User: The target is an actinomycete protein of the Asp23 family: MTAAEAAEKIVGALESVDGLRPATWPVERTAAAVDLSPEVVRIRLIATRLPIPPLLDRATEVVRPVLAGTEWANARLRLVVTDLDGAAFA

The starting nanobody, numbered sequentially along its chain, is: EVQLLESGGGEVQPGGSLRLSCAASGFTLSDFSMGWYRQAPGKQREWVSTILRDGGIIYAESVKGRFTISRDNAKNTLYLQMSSLRAEDTAVYYCAALKYLGKYNDERIYWGQGTLVTVKP

Structure prediction before any mutation:
Amino acid sequence: MTAAEAAEKIVGALESVDGLRPATWPVERTAAAVDLSPEVVRIRLIATRLPIPPLLDRATEVVRPVLAGTEWANARLRLVVTDLDGAAFA
Amino acid sequence: EVQLLESGGGEVQPGGSLRLSCAASGFTLSDFSMGWYRQAPGKQREWVSTILRDGGIIYAESVKGRFTISRDNAKNTLYLQMSSLRAEDTAVYYCAALKYLGKYNDERIYWGQGTLVTVKP
């Protein structure tokens, strides 16, 4: 599985996490929110619900299965919330 | 000791259905995130679906709407109901149990031996 394919699978798994979405700016492709290396998988996110810590715990739970059995299975997972959507304040 | 044994693979026509089973022993299935993976000839193993400890379910986009993951805690068995099968679904299918992932990178994955699914052209 290529890094690009892994990024797309990660984005797909994250659709199950109500309250987070991948950060797409400045690049419109959603998979560009994911950077993979053997040491670190970094994911840029926008929060659409509060509080954030449980959302990040859930995101970890759905991403780790995608990486299992790949070269990134033991990479550190860094989830970065880069922005809040106005819906987070409803 | 943790053991996973897959069954239910076989040959099927395109559009057909199969149900895979994964019998677990040595642990309580609901204490783990359980998943299905597959490996086609010449390809790397890929994630198919996961049922989380709390019952949350996620699917790879390529199988969403066609495959259903489930578990029977009384039988300590994981299932994958596959329908609308396509040639691209041909692979060895593996059951896996993931130790709680939490916030750490330190997890253990237990793999079954696999069961072959062949969708004839």

How does it sit?

Model: It lies across the target's helices. Binder Y37, W47, T50 and L98 surround target P65, while binder I109 and W111 cover target A68. Binder E46, D54, K64 and E107 form salt bridges with target K9, R58, E15 and R64, respectively. Every structure, gain, loss and tie here is computed, not measured.

User: What about L to D at position 52, with E to G at position 107?

Model: Binder L52, in CDR2, touches target E61; E107, in CDR3, pairs with target R64. The mutant is predicted to bind more weakly, so the start remains the current lead. No reliable pose emerges. Aspartate may repel target E61, but either mutation could be responsible.

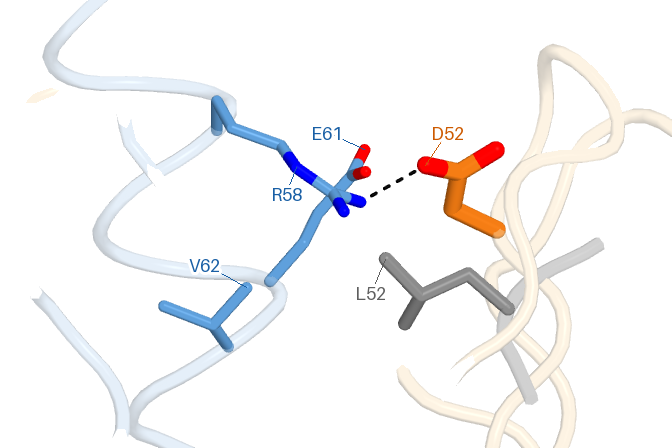
L to D at position 52, old side chain gray and new orange, with target R58, E61 and V62 in blue. Only one of the repeated predictions is pictured each time, with dashes for its possible hydrogen bonds; the text goes by what most predictions agree on, which may be fewer bonds.

User: And L to T at position 52, with L to Y at position 98?

Model: These leucines meet target E61 and P65, respectively. This is a poorer predicted binder. Its placement is uncertain; threonine may be too short, or tyrosine too bulky.

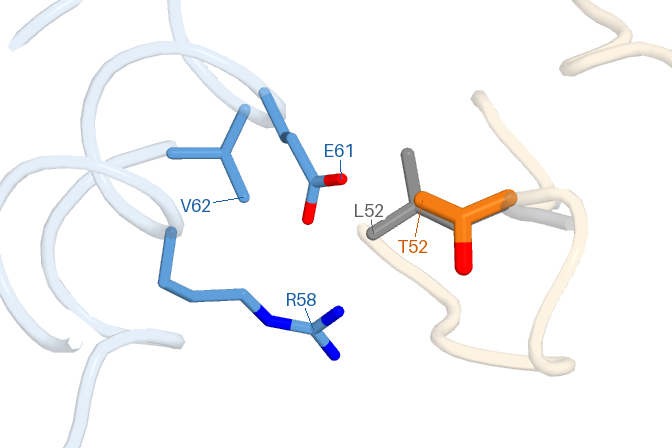
L to T at position 52, overlaid on the earlier pose, with target R58, E61 and V62.

User: What does E to S at position 107 do alone?

Model: It removes the glutamate bridging to target R64. The mutant is predicted to bind more tightly and becomes the current lead. Serine makes no lasting contact. Elsewhere, binder E61 no longer sits near the like-charged target E15, but the local contacts don't explain the gain.

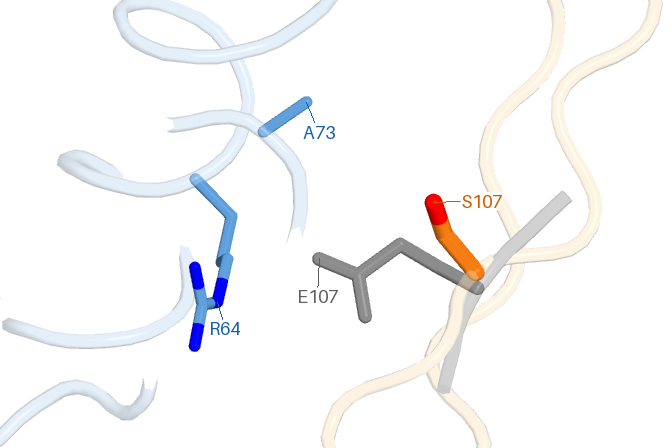
E to S at position 107, with target R64 and A73.

User: How about L to I at position 52, with L to F at position 98?

Model: Binder L52 now touches target R58 and E61, and L98 meets target R64 and P65. Predicted binding is far weaker. The mutant cannot be placed with confidence. Both replacements are hydrophobic, suggesting that shape matters at one or both sites.

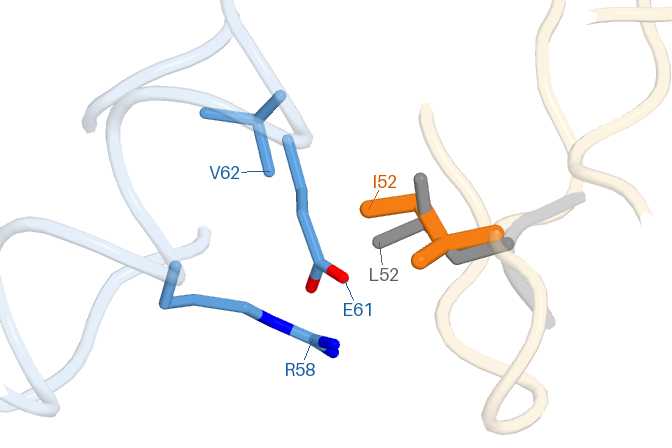
L to I at position 52, overlaid on the earlier pose, with target R58, E61 and V62.

User: And Y to T at position 104, with N to G at position 105?

Model: Binder Y104 has no stable partner, while N105 rests against target R64. The pair gives a better predicted binder and is kept. Both new residues graze target R64, N74 and R76. The backbones of binder G102 and K103 gain hydrogen bonds to target R64, and K103 also bonds to the backbone of target L77. Smaller side chains may let CDR3 settle closer.

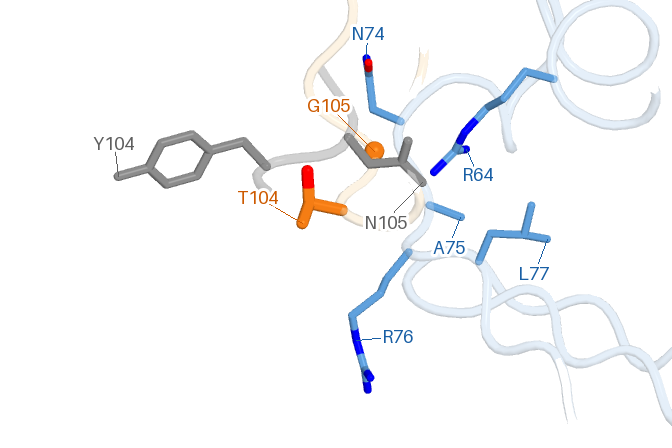
Y to T at position 104 and N to G at position 105, with target R64, N74, R76 and L77.

User: What about G to P at position 102?

Model: This glycine's backbone hydrogen-bonds to target R64. The mutant is predicted to bind more weakly. Proline holds no contact, and binder K103 loses both backbone bonds, probably because the rigid ring changes the loop's path.

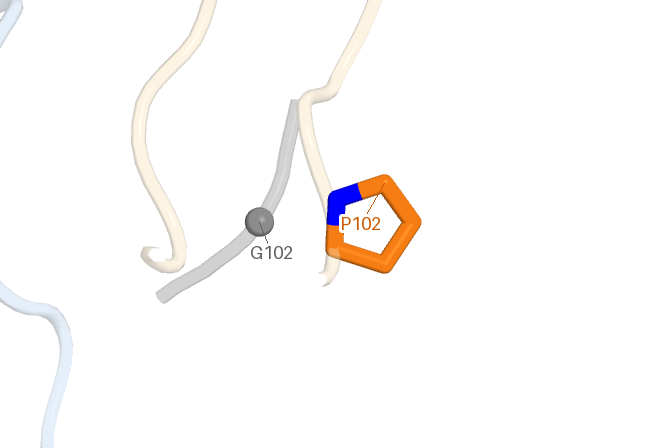
G to P at position 102, with the old binder overlaid on the new pose and no target residue close enough to draw.

User: And G to H at position 102?

Model: Replacing the same glycine, bonded to target R64, gives a far poorer predicted binder. Histidine reaches target T60, but binder K103 again loses its bonds. This loop conformation seems to need glycine's small size or flexibility.

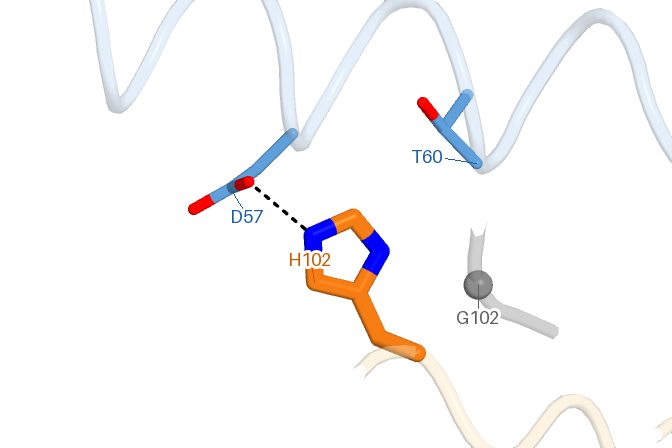
G to H at position 102, with target D57 and T60.

User: What of G to R at position 56, with L to W at position 101?

Model: Binder G56 skims target R58, and L101 skims target T60 and R64. The mutant is predicted to bind much more weakly. The new arginine presses against target R58, tryptophan finds no partner, and binder G102 and K103 lose their backbone bonds. Charge repulsion and a disturbed loop could both contribute.

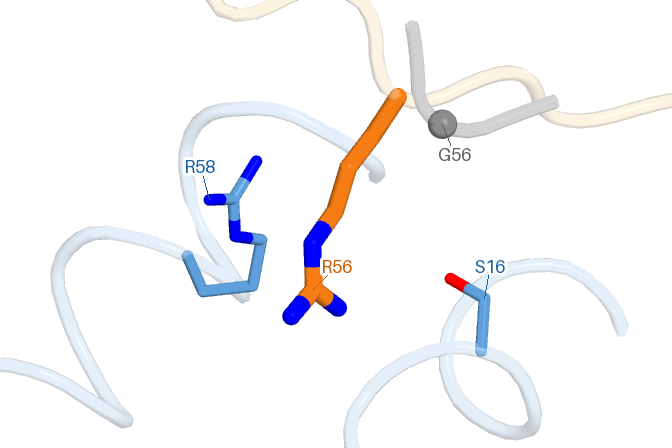
G to R at position 56, with target S16 and R58.

User: How does D to L at position 106 fare?

Model: The aspartate has no consistent target contact. With leucine, predicted binding is tighter, making this the current lead. L106 brushes target R64, N74 and A75. The bonds from binder G102 and K103 disappear, but binder Y100 bonds to the backbone of target E61, and binder G105 and S107 engage target R64. The gain may come from this rearrangement of the loop.

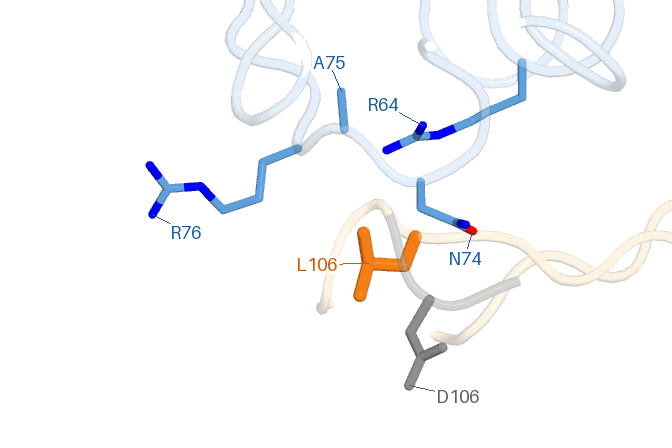
D to L at position 106, with target R64, N74, A75 and R76.

User: And Y to I at position 100?

Model: Besides its hydrogen bond, the tyrosine lies against target E61 and R64. The result is a poorer predicted binder. Isoleucine touches both, plus target T60, but its side chain cannot hydrogen-bond, which may be part of the cost.

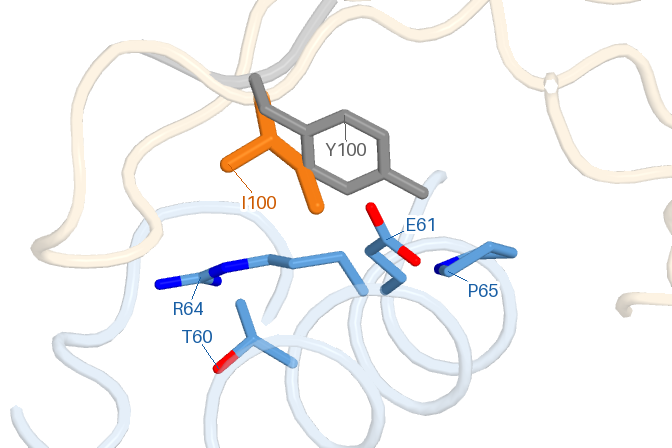
Y to I at position 100, with target T60, E61, R64 and P65.

User: What about Y to S at position 100, with S to E at position 107?

Model: Both old residues touch target R64, and the tyrosine bonds to target E61. Predicted binding is about unchanged, so the current lead stays. S100 only grazes target R64, and E107 has no firm contact. The pose shifts, adding a salt bridge from binder K64 to target E15 and a bond from binder G102 to target R64, which may offset the losses.

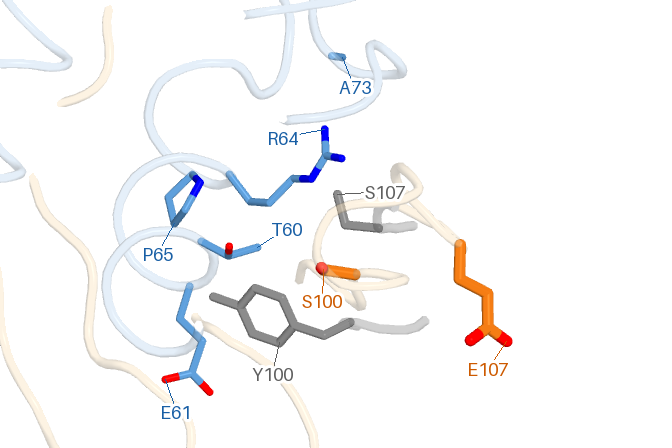
Y to S at position 100 and S to E at position 107, with target E61, R64 and A73.

User: And I to V at position 58, with S to E at position 107?

Model: Binder I58 touches target V62, and S107 touches target R64. This mutant is a better predicted binder, and both mutations carry forward. Valine meets target A13, S16 and V62, while E107 stays unengaged. Binder W47 gains target A13 and binder L52 gains target R58, although binder Y100 and G105 lose their hydrogen bonds. The shorter valine may allow closer seating, but its effect is not isolated.

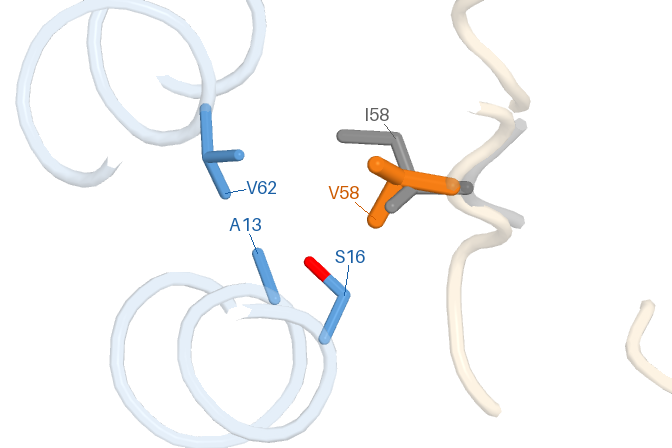
I to V at position 58, with target A13, S16 and V62.

User: What about V to I at position 58, with L to R at position 101?

Model: The valine contacts target A13, S16 and V62; the leucine has no regular partner. Predicted binding is much the same, and neither mutation is kept. Isoleucine retains only target V62, and arginine adds no contact. These contacts don't explain the tie, which cautions against crediting valine alone.

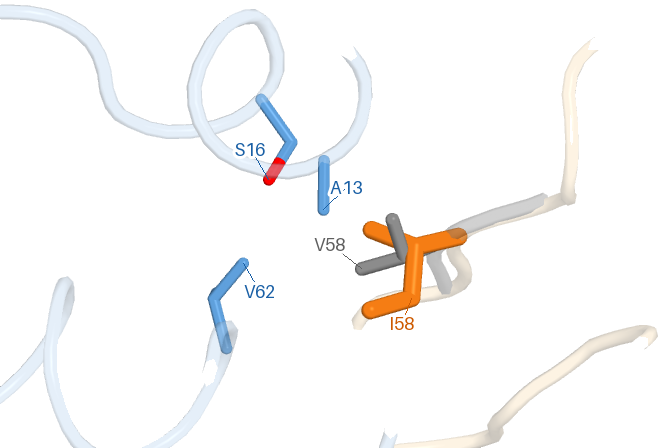
V to I at position 58, with target A13, S16 and V62.

User: And D to R at position 54, with I to L at position 109?

Model: Binder D54 pairs with target R58, and I109 covers target A68. This is a far poorer predicted binder, with no dependable pose. Facing one arginine with another is a plausible cause, though the leucine may contribute.

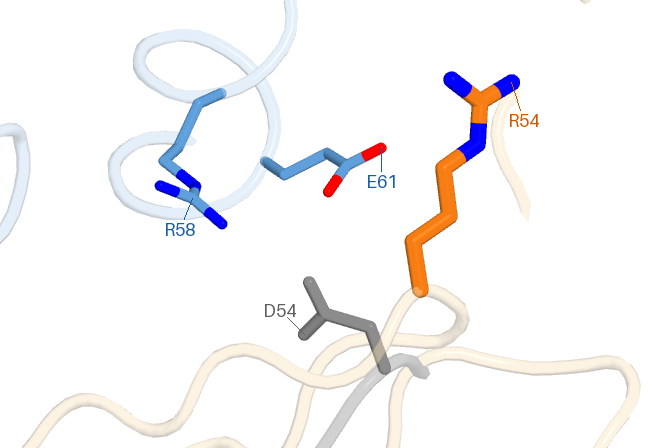
D to R at position 54, with target R58 and E61.

User: What does D to Y at position 54 do?

Model: It replaces only the aspartate paired with target R58. The mutant is predicted to bind far more weakly. Tyrosine leans on target E61, and binder L52 and V58 lose target R58 and S16, respectively. Binder K103 gains a salt bridge to target D57, apparently a poor substitute for the original one.

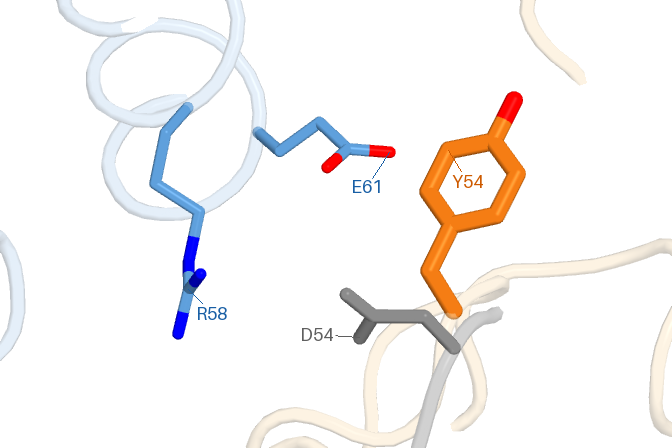
D to Y at position 54, with target R58 and E61.

User: How about V to M at position 58, with L to E at position 106?

Model: The valine sits among target A13, S16 and V62, and the leucine lies along target R64. Predicted binding is much weaker. The pose is unresolved; methionine may crowd its site, or glutamate may spoil nonpolar packing.

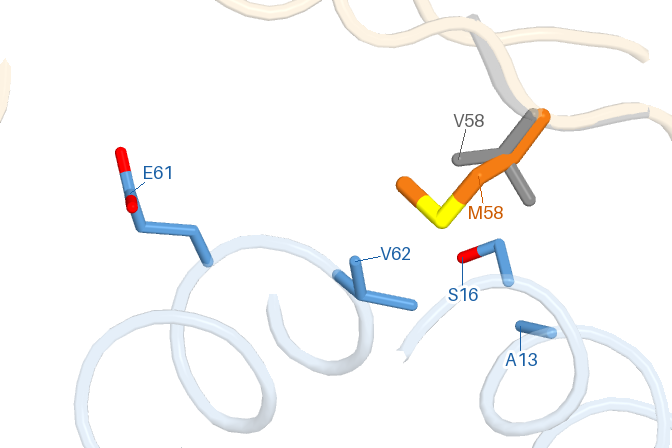
V to M at position 58, overlaid on the earlier pose, with target A13, S16, E61 and V62.

User: And L to G at position 98?

Model: This leucine rests on target R64 and P65. Removing it yields a far poorer predicted binder. Glycine makes no lasting contact, binder R53 loses its salt bridge to target E61, and binder T104 leaves target D57 and T60. The leucine probably anchors the surrounding loops too.

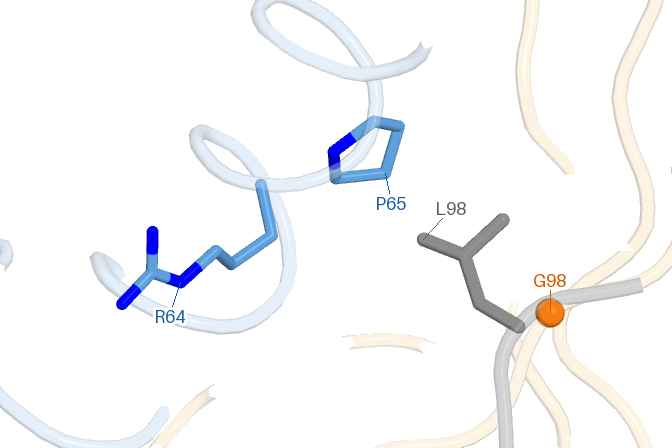
L to G at position 98, with target R64 and P65.

User: What about L to W at position 106?

Model: The leucine contacts target R64. With tryptophan, the nanobody is predicted to bind more weakly. That contact persists, but binder W47 loses target A13, and binder T104 loses target D57 and T60. The larger ring may push the binder out of position.

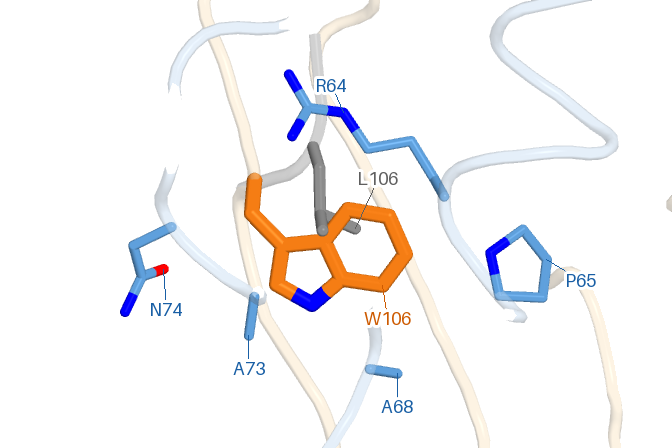
L to W at position 106, with target R64, P65, A68, A73 and N74.

User: Which design comes out best overall?

Model: The current lead, a far better predicted binder than the start, with a confidently modelled interface: EVQLLESGGGEVQPGGSLRLSCAASGFTLSDFSMGWYRQAPGKQREWVSTILRDGGIVYAESVKGRFTISRDNAKNTLYLQMSSLRAEDTAVYYCAALKYLGKTGLERIYWGQGTLVTVKP

It carries I to V at position 58, Y to T at position 104, N to G at position 105 and D to L at position 106. Position 107 is back to E.

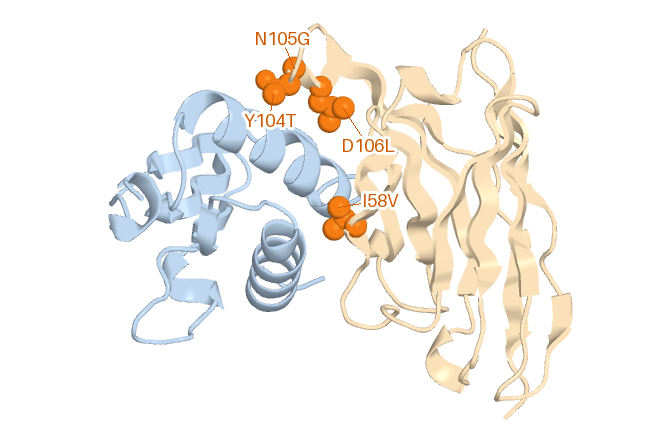
The final complex, target pale blue and binder pale orange, with side chains that differ from the start as orange spheres.

User: So what does this target want from a binder?

Model: The predictions favor aromatic and aliphatic cover over target P65 and A68, from binder Y37, W47, L98, I109 and W111; among these, only L98 is tested alone. In CDR2 they favor aspartate at 54 opposite target R58, leucine at 52, and a compact branched residue at 58. Around target R64, they favor a CDR3 with glycine at 102, the small pair T104 and G105, and leucine at 106.

They argue against positive charge facing target R58, removing the side chain at binder position 98, proline or histidine at 102, and a bulky ring at 106.